Redesigning a Minibinder against a Spirochaetota Transcriptional Repressor

The binder covers a surface of a Spirochaetota transcriptional repressor that runs from a helical face, across neighbouring strands, to the loop between them. It is an 82-residue minibinder and meets this surface mainly with three strands and their loops. All structures and outcomes here are computed predictions, and none has been checked by experiment.

Target sequence: MTKARIAVLAAIDGAEEPLSASGVAARANCDCDQATVYRALHHLETAGFAESFVLNCSEHGTERYYVSAKGPHRHWFHCEGCHRFVDLGACRIGGLVADLESELGLRVTRHTMYLSGLCAECSARSAPRAGAH

Starting binder: QVYFFNENVIIEIDGKKVSALLEAFIDEEEGEEPYTELFVSPSVSLKEAAEIVKIFIEEYKQEENPSPKLLKLIEEFLKKLQ

The two are predicted to dock like this:
Amino acid sequence: MTKARIAVLAAIDGAEEPLSASGVAARANCDCDQATVYRALHHLETAGFAESFVLNCSEHGTERYYVSAKGPHRHWFHCEGCHRFVDLGACRIGGLVADLESELGLRVTRHTMYLSGLCAECSARSAPRAGAH
Amino acid sequence: QVYFFNENVIIEIDGKKVSALLEAFIDEEEGEEPYTELFVSPSVSLKEAAEIVKIFIEEYKQEENPSPKLLKLIEEFLKKLQ
Repeated sequence: MTKARIAVLAAIDGAEEPLSASGVAARANCDCDQATVYRALHHLETAGFAESFVLNCSEHGTERYYVSAKGPHRHWFHCEGCHRFVDLGACRIGGLVADLESELGLRVTRHTMYLSGLCAECSARSAPRAGAH
Repeated sequence: QVYFFNENVIIEIDGKKVSALLEAFIDEEEGEEPYTELFVSPSVSLKEAAEIVKIFIEEYKQEENPSPKLLKLIEEFLKKLQ
């Protein structure tokens, strides 16, 4: 691996939340321009060291985020109020996927999922109306 | 050489707020095919997608040193939408 790829990998492996390419650039301990950071992320994703997803936010726009591929893949929640990420933990839909594979004769090799909404803090602040079902 | 375009916009089309991300990537060293992708939310028509890509092209042309290779790639993508 190049010095740039090593620094970028360390940044995403050390992060507690998904990072945009600019977020990676700010944390990577290398003297790299943004194109070099993006190339490193692309190569790391192709090599299976990183994964990415595109997040649509009506307030902040649409952006690609990167996560470490170390360990079991994880799912994320994005708060549209404060724009923080909540770690949902390891994949909880494995049973659903297995059922679909059996019912339809599929072999699922990957899936992408994230959730968006309001975290507990933002939900309590903006809409205290009790409509929970 | 590596060329990378990654920009987003939030615009209004026919009273609808649209968020879009355009990505374009050229890696001349690895032999990979160049790519362009447009992500939009909510869904838009092909005509609306072409309008959005035109906005990205116009903004990119206004930059200090736009890459002719990236511009050509994105313009080719626009032709596919029309």

Each trial makes replacements in the incumbent, the best binder so far, and is judged against it.

Trial 1. Ile10→Asp/Glu30→Lys/Ser41→Tyr alters three dispersed positions. Ile10 rests against target Glu59 and Gly61, Glu30 pairs with target Arg39 and touches His43, and Ser41 meets target Asn56. Predicted affinity is level, and the starting design stays. Asp10 only grazes Gly61, while Lys30 trades its salt bridge for a hydrogen bond to His43 and approaches the like charge of target Arg5. Tyr41 spreads over target Val54, Asn56 and Thr62, so gains and losses may cancel.

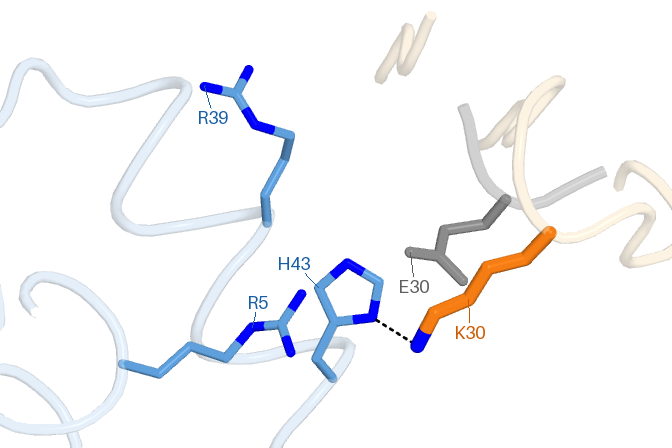
Glu30→Lys beside target Arg5, Arg39 and His43, with the old side chain gray, the new one orange and target residues blue. Only one of the repeated predictions is pictured each time, with dashes for its possible hydrogen bonds; a bond that most other predictions lack is treated as absent in the text.

Trial 2. Glu30→Arg reverses the charge of the loop residue that pairs with target Arg39. The variant is thought to be about as able to bind, and is not kept. Arg30 gives up the salt bridge but hydrogen-bonds to target His43, which suggests that this particular acid is dispensable.

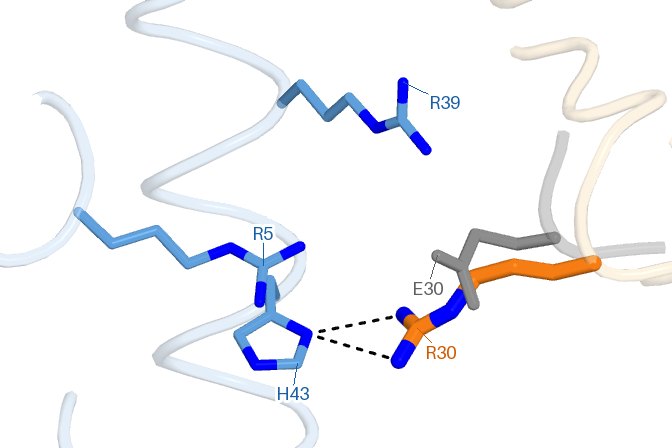
Glu30→Arg with target Arg5, Arg39 and His43.

Trial 3. Phe4→Val shrinks a first-strand side chain lying against target Tyr38. Interaction with the target is predicted to be favoured, and this becomes the incumbent. Val4 touches target Ala35 as well as Tyr38, and binder Asn6 now settles against Tyr38 too. A compact, branched residue suits a strand and probably lets this one sit more snugly on the helix.

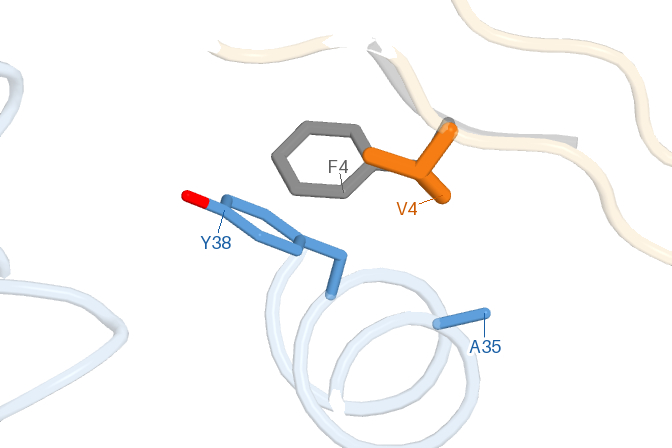
Phe4→Val with target Ala35 and Tyr38.

Trial 4. Asn6→Pro replaces a residue that touches and hydrogen-bonds to target Tyr38. This is a predicted loss for binding. Pro6 still meets the ring, without the hydrogen bond, but farther away binder Glu37 loses its salt bridge to target Arg64 and Glu29 loosens against target Arg39. Proline's constrained backbone may distort the strand and shift the sheet.

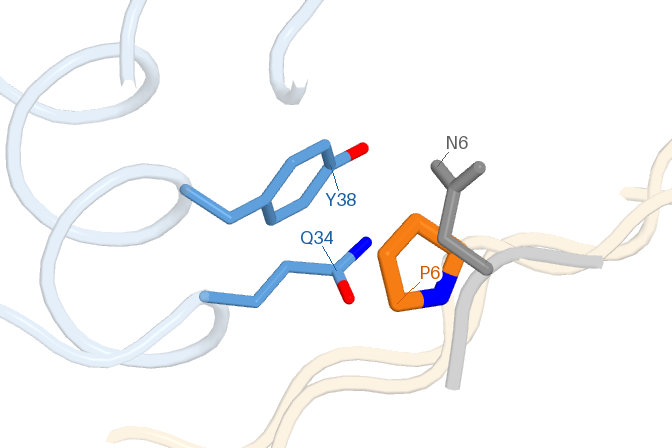
Asn6→Pro with target Gln34 and Tyr38.

Trial 5. In Asn8→Ser/Leu21→Tyr/Phe25→Tyr, the outgoing Asn8 hydrogen-bonds to the backbone of target Thr62, Leu21 covers target Val54, Thr62 and Glu63, and Phe25 meets target Arg39 and His42. According to the prediction, the binder becomes worse at holding the target. Ser8 preserves the backbone bond, Tyr21 shifts from Val54 toward target Arg64, and Tyr25 adds target Tyr38. This trial alone cannot apportion the blame.

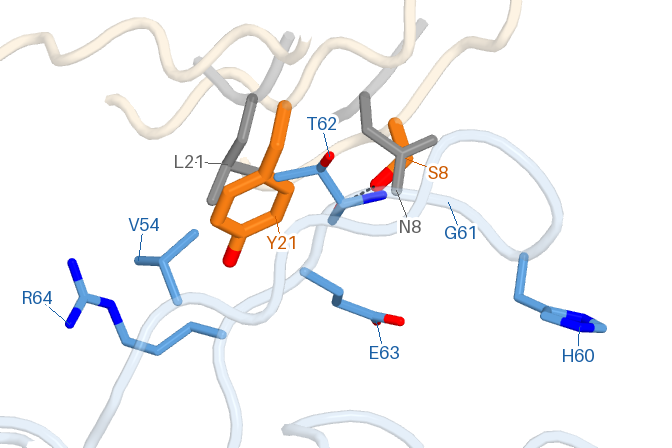
Leu21→Tyr and Asn8→Ser with target Val54 and the stretch from His60 to Arg64.

Trial 6. Leu21→Tyr now stands alone, in the position over target Val54, Thr62 and Glu63. The modelled binder underperforms the incumbent. Tyr21 again leaves Val54 for Arg64, and binder Asn6 eases away from target Tyr38. The ring seems a poorer fit than leucine, and could account for the previous result.

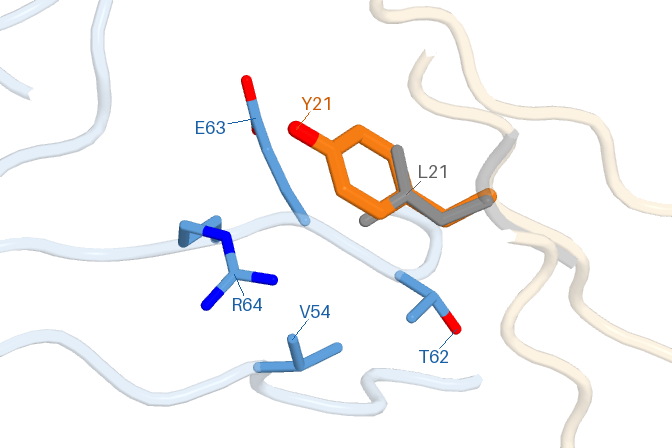
Leu21→Tyr with target Val54, Thr62, Glu63 and Arg64.

Trial 7. Glu23→Asp/Asp27→Glu/Glu29→Asp changes the lengths of three acids. Glu23 pairs with target Arg64, and the other two with target Arg39. Predicted affinity goes down. Asp23 and Glu27 maintain their salt bridges, but Asp29 has no lasting contact, and binder Glu30 loses a bridge to target Arg5. Insufficient reach at position 29 is a plausible cause, though it is not isolated.

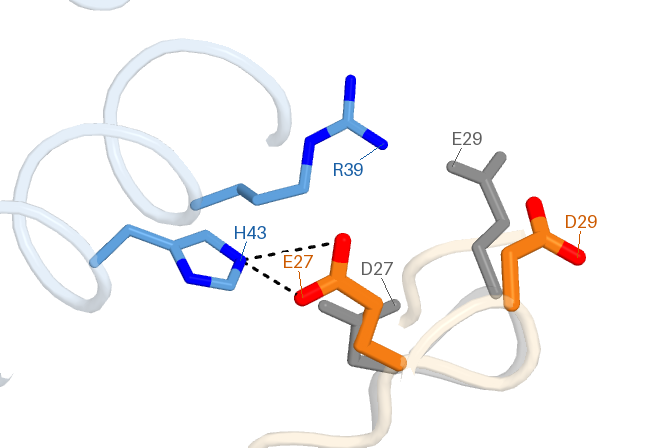
Asp27→Glu and Glu29→Asp with target Arg39 and His43.

Trial 8. Asn6→Ile/Phe39→His/Lys47→Ser involves the asparagine bonded to target Tyr38, a third-strand ring against target Val54, and a helix residue with no stable target contact. The variant is expected to be better able to bind, and all three replacements are carried forward. Ile6 lies against Tyr38 without a hydrogen bond, His39 retains Val54 while hydrogen-bonding to target Arg64, and Ser47 stays off the interface. The new bond is an attractive explanation, but no single replacement can be credited.

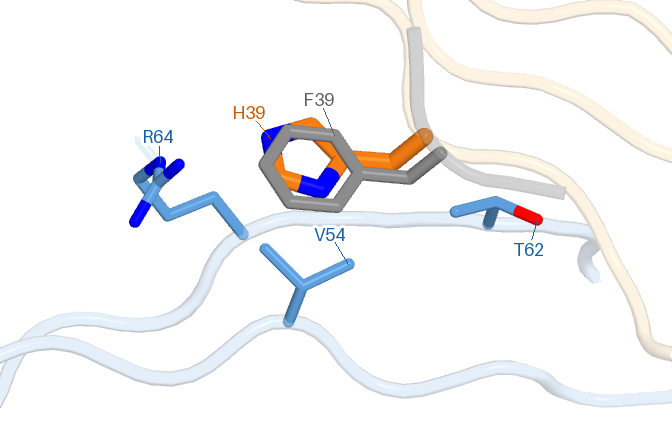
Phe39→His with target Val54, Thr62 and Arg64.

Trial 9. Ala20→Glu/Glu23→Lys/Glu29→Lys changes an alanine that grazes target Thr62 and the acids paired with target Arg64 and Arg39, respectively. Interaction is predicted to be strongly disfavoured. The variant cannot be placed reliably on the target, so its contacts are unknown. Repulsion between the new lysines and those arginines is a likely contributor.

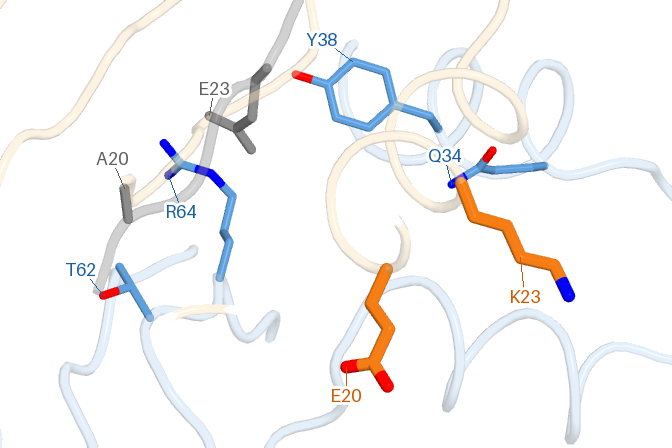
Glu23→Lys and Ala20→Glu, overlaid on the incumbent's pose, with target Gln34, Tyr38, Thr62 and Arg64.

Trial 10. Leu21→Asn puts a small amide where leucine now rests on target Thr62 and Glu63. The predicted loss for binding is large. Asn21 hydrogen-bonds to the Thr62 backbone, but binder Asn8 loses its own bond to that backbone, and position 21 no longer touches Glu63. Taken with the tyrosine result, this suggests a site suited to a medium-sized aliphatic group.

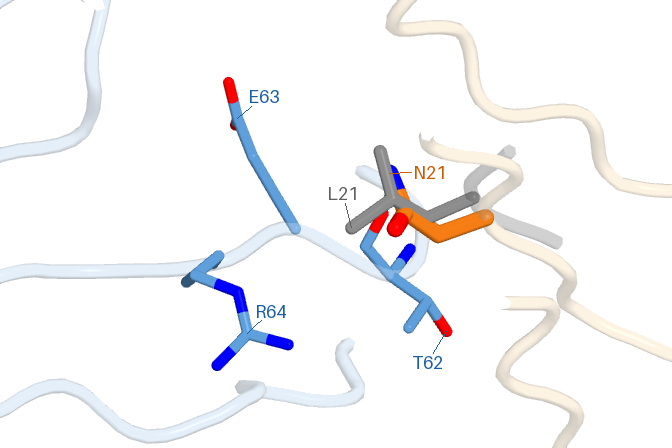
Leu21→Asn with target Thr62, Glu63 and Arg64.

Trial 11. Phe25→His changes a second-strand ring that spans target Tyr38, Arg39 and His42 in the incumbent. The prediction makes this binder worse at holding the target. His25 reaches only Tyr38. A smaller, more polar ring apparently covers this patch of helix less well.

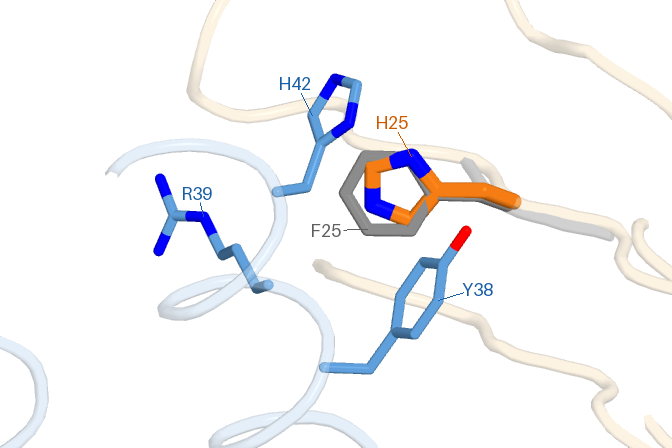
Phe25→His with target Tyr38, Arg39 and His42.

Trial 12. Val2→Glu/Phe25→Glu/His39→Leu replaces the valine against target Arg39, the ring over that same helix, and the histidine bonded to target Arg64. The modelled binder falls far short of the incumbent. Glu2 still touches Arg39 and Glu25 forms a salt bridge with it, but binder Glu29 and Glu30 lose theirs. Glu25 also abandons target Tyr38 and His42, and Leu39 cannot hydrogen-bond to Arg64. The extra acids may simply compete for one arginine while sacrificing nonpolar cover.

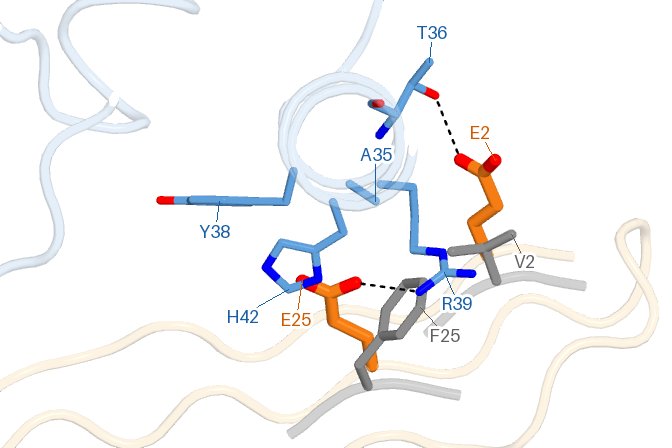
Phe25→Glu and Val2→Glu with target Ala35, Thr36, Tyr38, Arg39 and His42.

Trial 13. Ile6→Pro/His39→Asn/Ser41→Pro alters the contact with target Tyr38, the contact with target Val54 and Arg64, and a serine that brushes target Asn56 and Thr62. Predicted affinity drops sharply. Pro6 and Asn39 still touch Tyr38 and Val54, but the Arg64 hydrogen bond disappears and Pro41 makes no sustained contact. Backbone strain may add to the damage, consistent with the earlier proline at position 6.

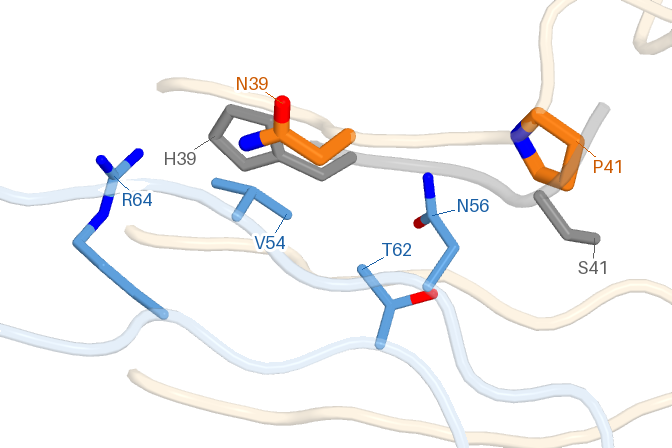
His39→Asn and Ser41→Pro with target Val54, Asn56, Thr62 and Arg64.

Trial 14. Glu29→Lys reverses just the loop charge paired with target Arg39. The variant is thought to be far less able to bind, and no trustworthy arrangement of the complex emerges. Turning attraction into repulsion is the natural reading, and this replacement could by itself explain trial 9. The neighbouring position 30 accepted a positive charge in the starting design, so the two loop acids appear unequal in importance.

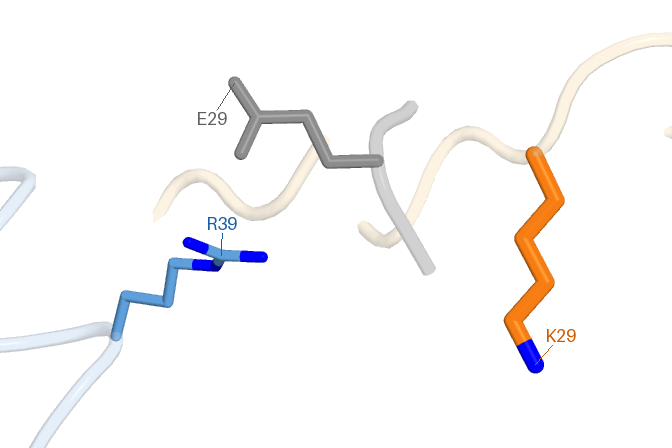
Glu29→Lys, overlaid on the incumbent's pose, with target Arg39.

Trial 15. Ser19→Ala/Glu23→Trp/Glu37→Gly removes a hydroxyl bonded to target Thr62 and the acids that pair with target Arg64. Interaction is expected to be heavily disfavoured. The binder's placement is too uncertain to read contacts from. Leaving Arg64 without its acidic partners probably matters, although tryptophan's bulk and glycine's flexibility within a strand could also contribute.

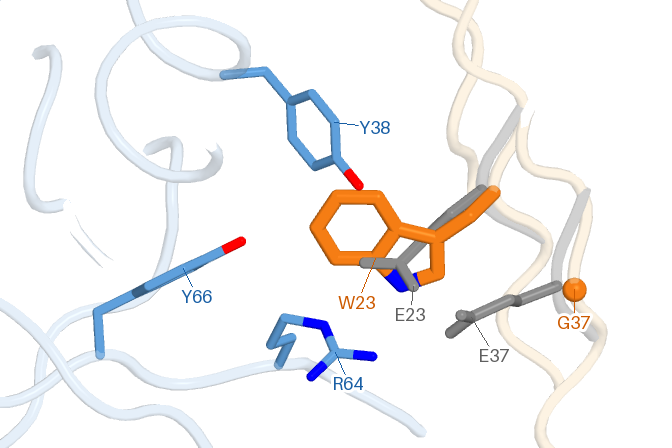
Glu23→Trp and Glu37→Gly, overlaid on the incumbent's pose, with target Tyr38, Arg64 and Tyr66.

Trial 16. In Lys17→Thr/Phe25→His/Glu37→Ser, the outgoing residues respectively bond to the backbone of target Ser58, cover the target helix, and pair with target Arg64. The result is a large predicted loss for binding. Thr17 and Ser37 both fall out of contact, and His25 meets target Tyr38 and His42 but misses Arg39. Histidine alone cost less, so the lost polar links probably deepen the decline.

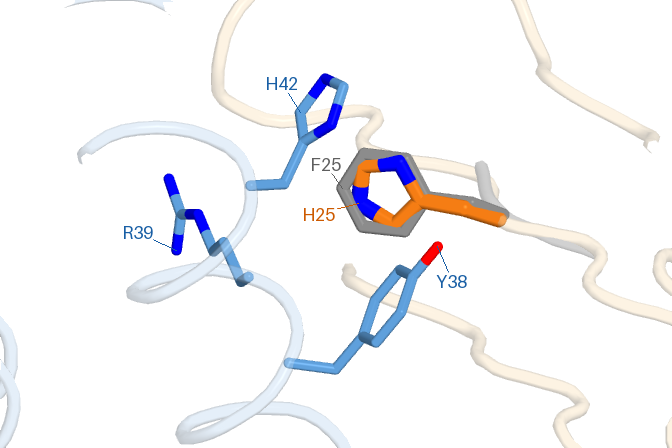
Phe25→His with target Tyr38, Arg39 and His42.

Trial 17. Phe25→Met exchanges the ring over target Tyr38, Arg39 and His42 for a flexible thioether chain. According to the prediction, the binder holds the target better, and it becomes the incumbent. Met25 preserves the same contacts, while binder Glu23 moves against Tyr38 and binder Glu32 eases off His42. The site seems to reward nonpolar reach without needing an aromatic ring, and methionine may mould to it more easily.

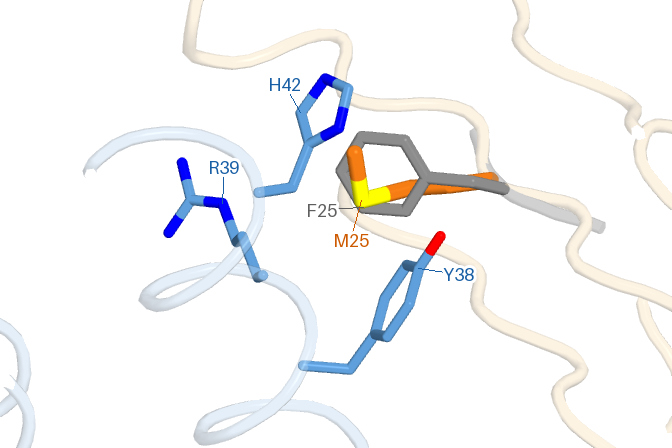
Phe25→Met with target Tyr38, Arg39 and His42.

Trial 18. Glu48→Gln neutralises a residue in the binder's first helix that has no regular contact with the target. The modelled binder performs like the incumbent, which stays. Gln48 is likewise clear of the interface, presumably too remote for its charge to matter.

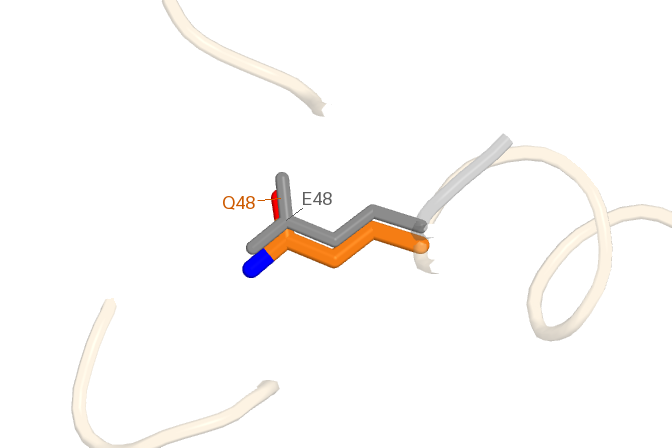
Glu48→Gln, with no target residue near enough to draw.

Trial 19. Gln62→Lys adds a charge farther along that binder helix, again at a position without a persistent target contact. Predicted affinity is flat, and the replacement is not adopted. Lys62 finds no partner on the target, which probably explains the indifference.

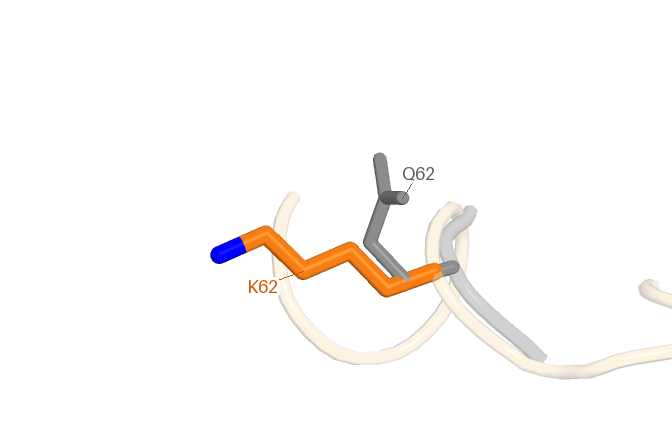
Gln62→Lys, with no target residue near enough to draw.

The best design overall comes from trial 17 and carries Phe4→Val/Asn6→Ile/Phe25→Met/Phe39→His/Lys47→Ser. It is predicted to bind far better than the starting design, with a confidently modelled interface.

Final binder: QVYVFIENVIIEIDGKKVSALLEAMIDEEEGEEPYTELHVSPSVSLSEAAEIVKIFIEEYKQEENPSPKLLKLIEEFLKKLQ

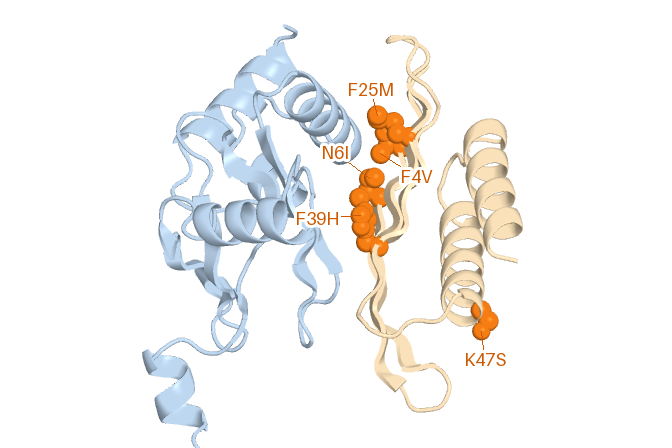
The final complex, with the target pale blue, the binder pale orange and side chains that differ from the start as orange spheres.

Against this target, the predictions favour well-fitted nonpolar side chains combined with acids placed at the arginines. On the target helix, Ala35, Tyr38, Arg39 and His42 suit a compact valine at binder position 4 and a flexible methionine at 25, with Val2 and Ile6 alongside. Target Arg39 draws on binder Asp27, Glu29 and Glu30, with the clearest evidence for keeping Glu29 and more freedom at 30. Target Arg64 is served by binder Glu23, Glu37 and His39, though these were changed only in combinations. Target Thr62 and Glu63 prefer leucine at binder position 21, while the binder's Asn8, Lys17 and Ser19 supply hydrogen bonds around the target loop.

The predictions argue against a positive charge at binder position 29, stripping the acids from target Arg64, proline at 6, tyrosine or asparagine at 21, and a small polar ring at 25. Crowding more acids around target Arg39 shows no benefit, and neither do the single replacements on the binder's helix away from the interface.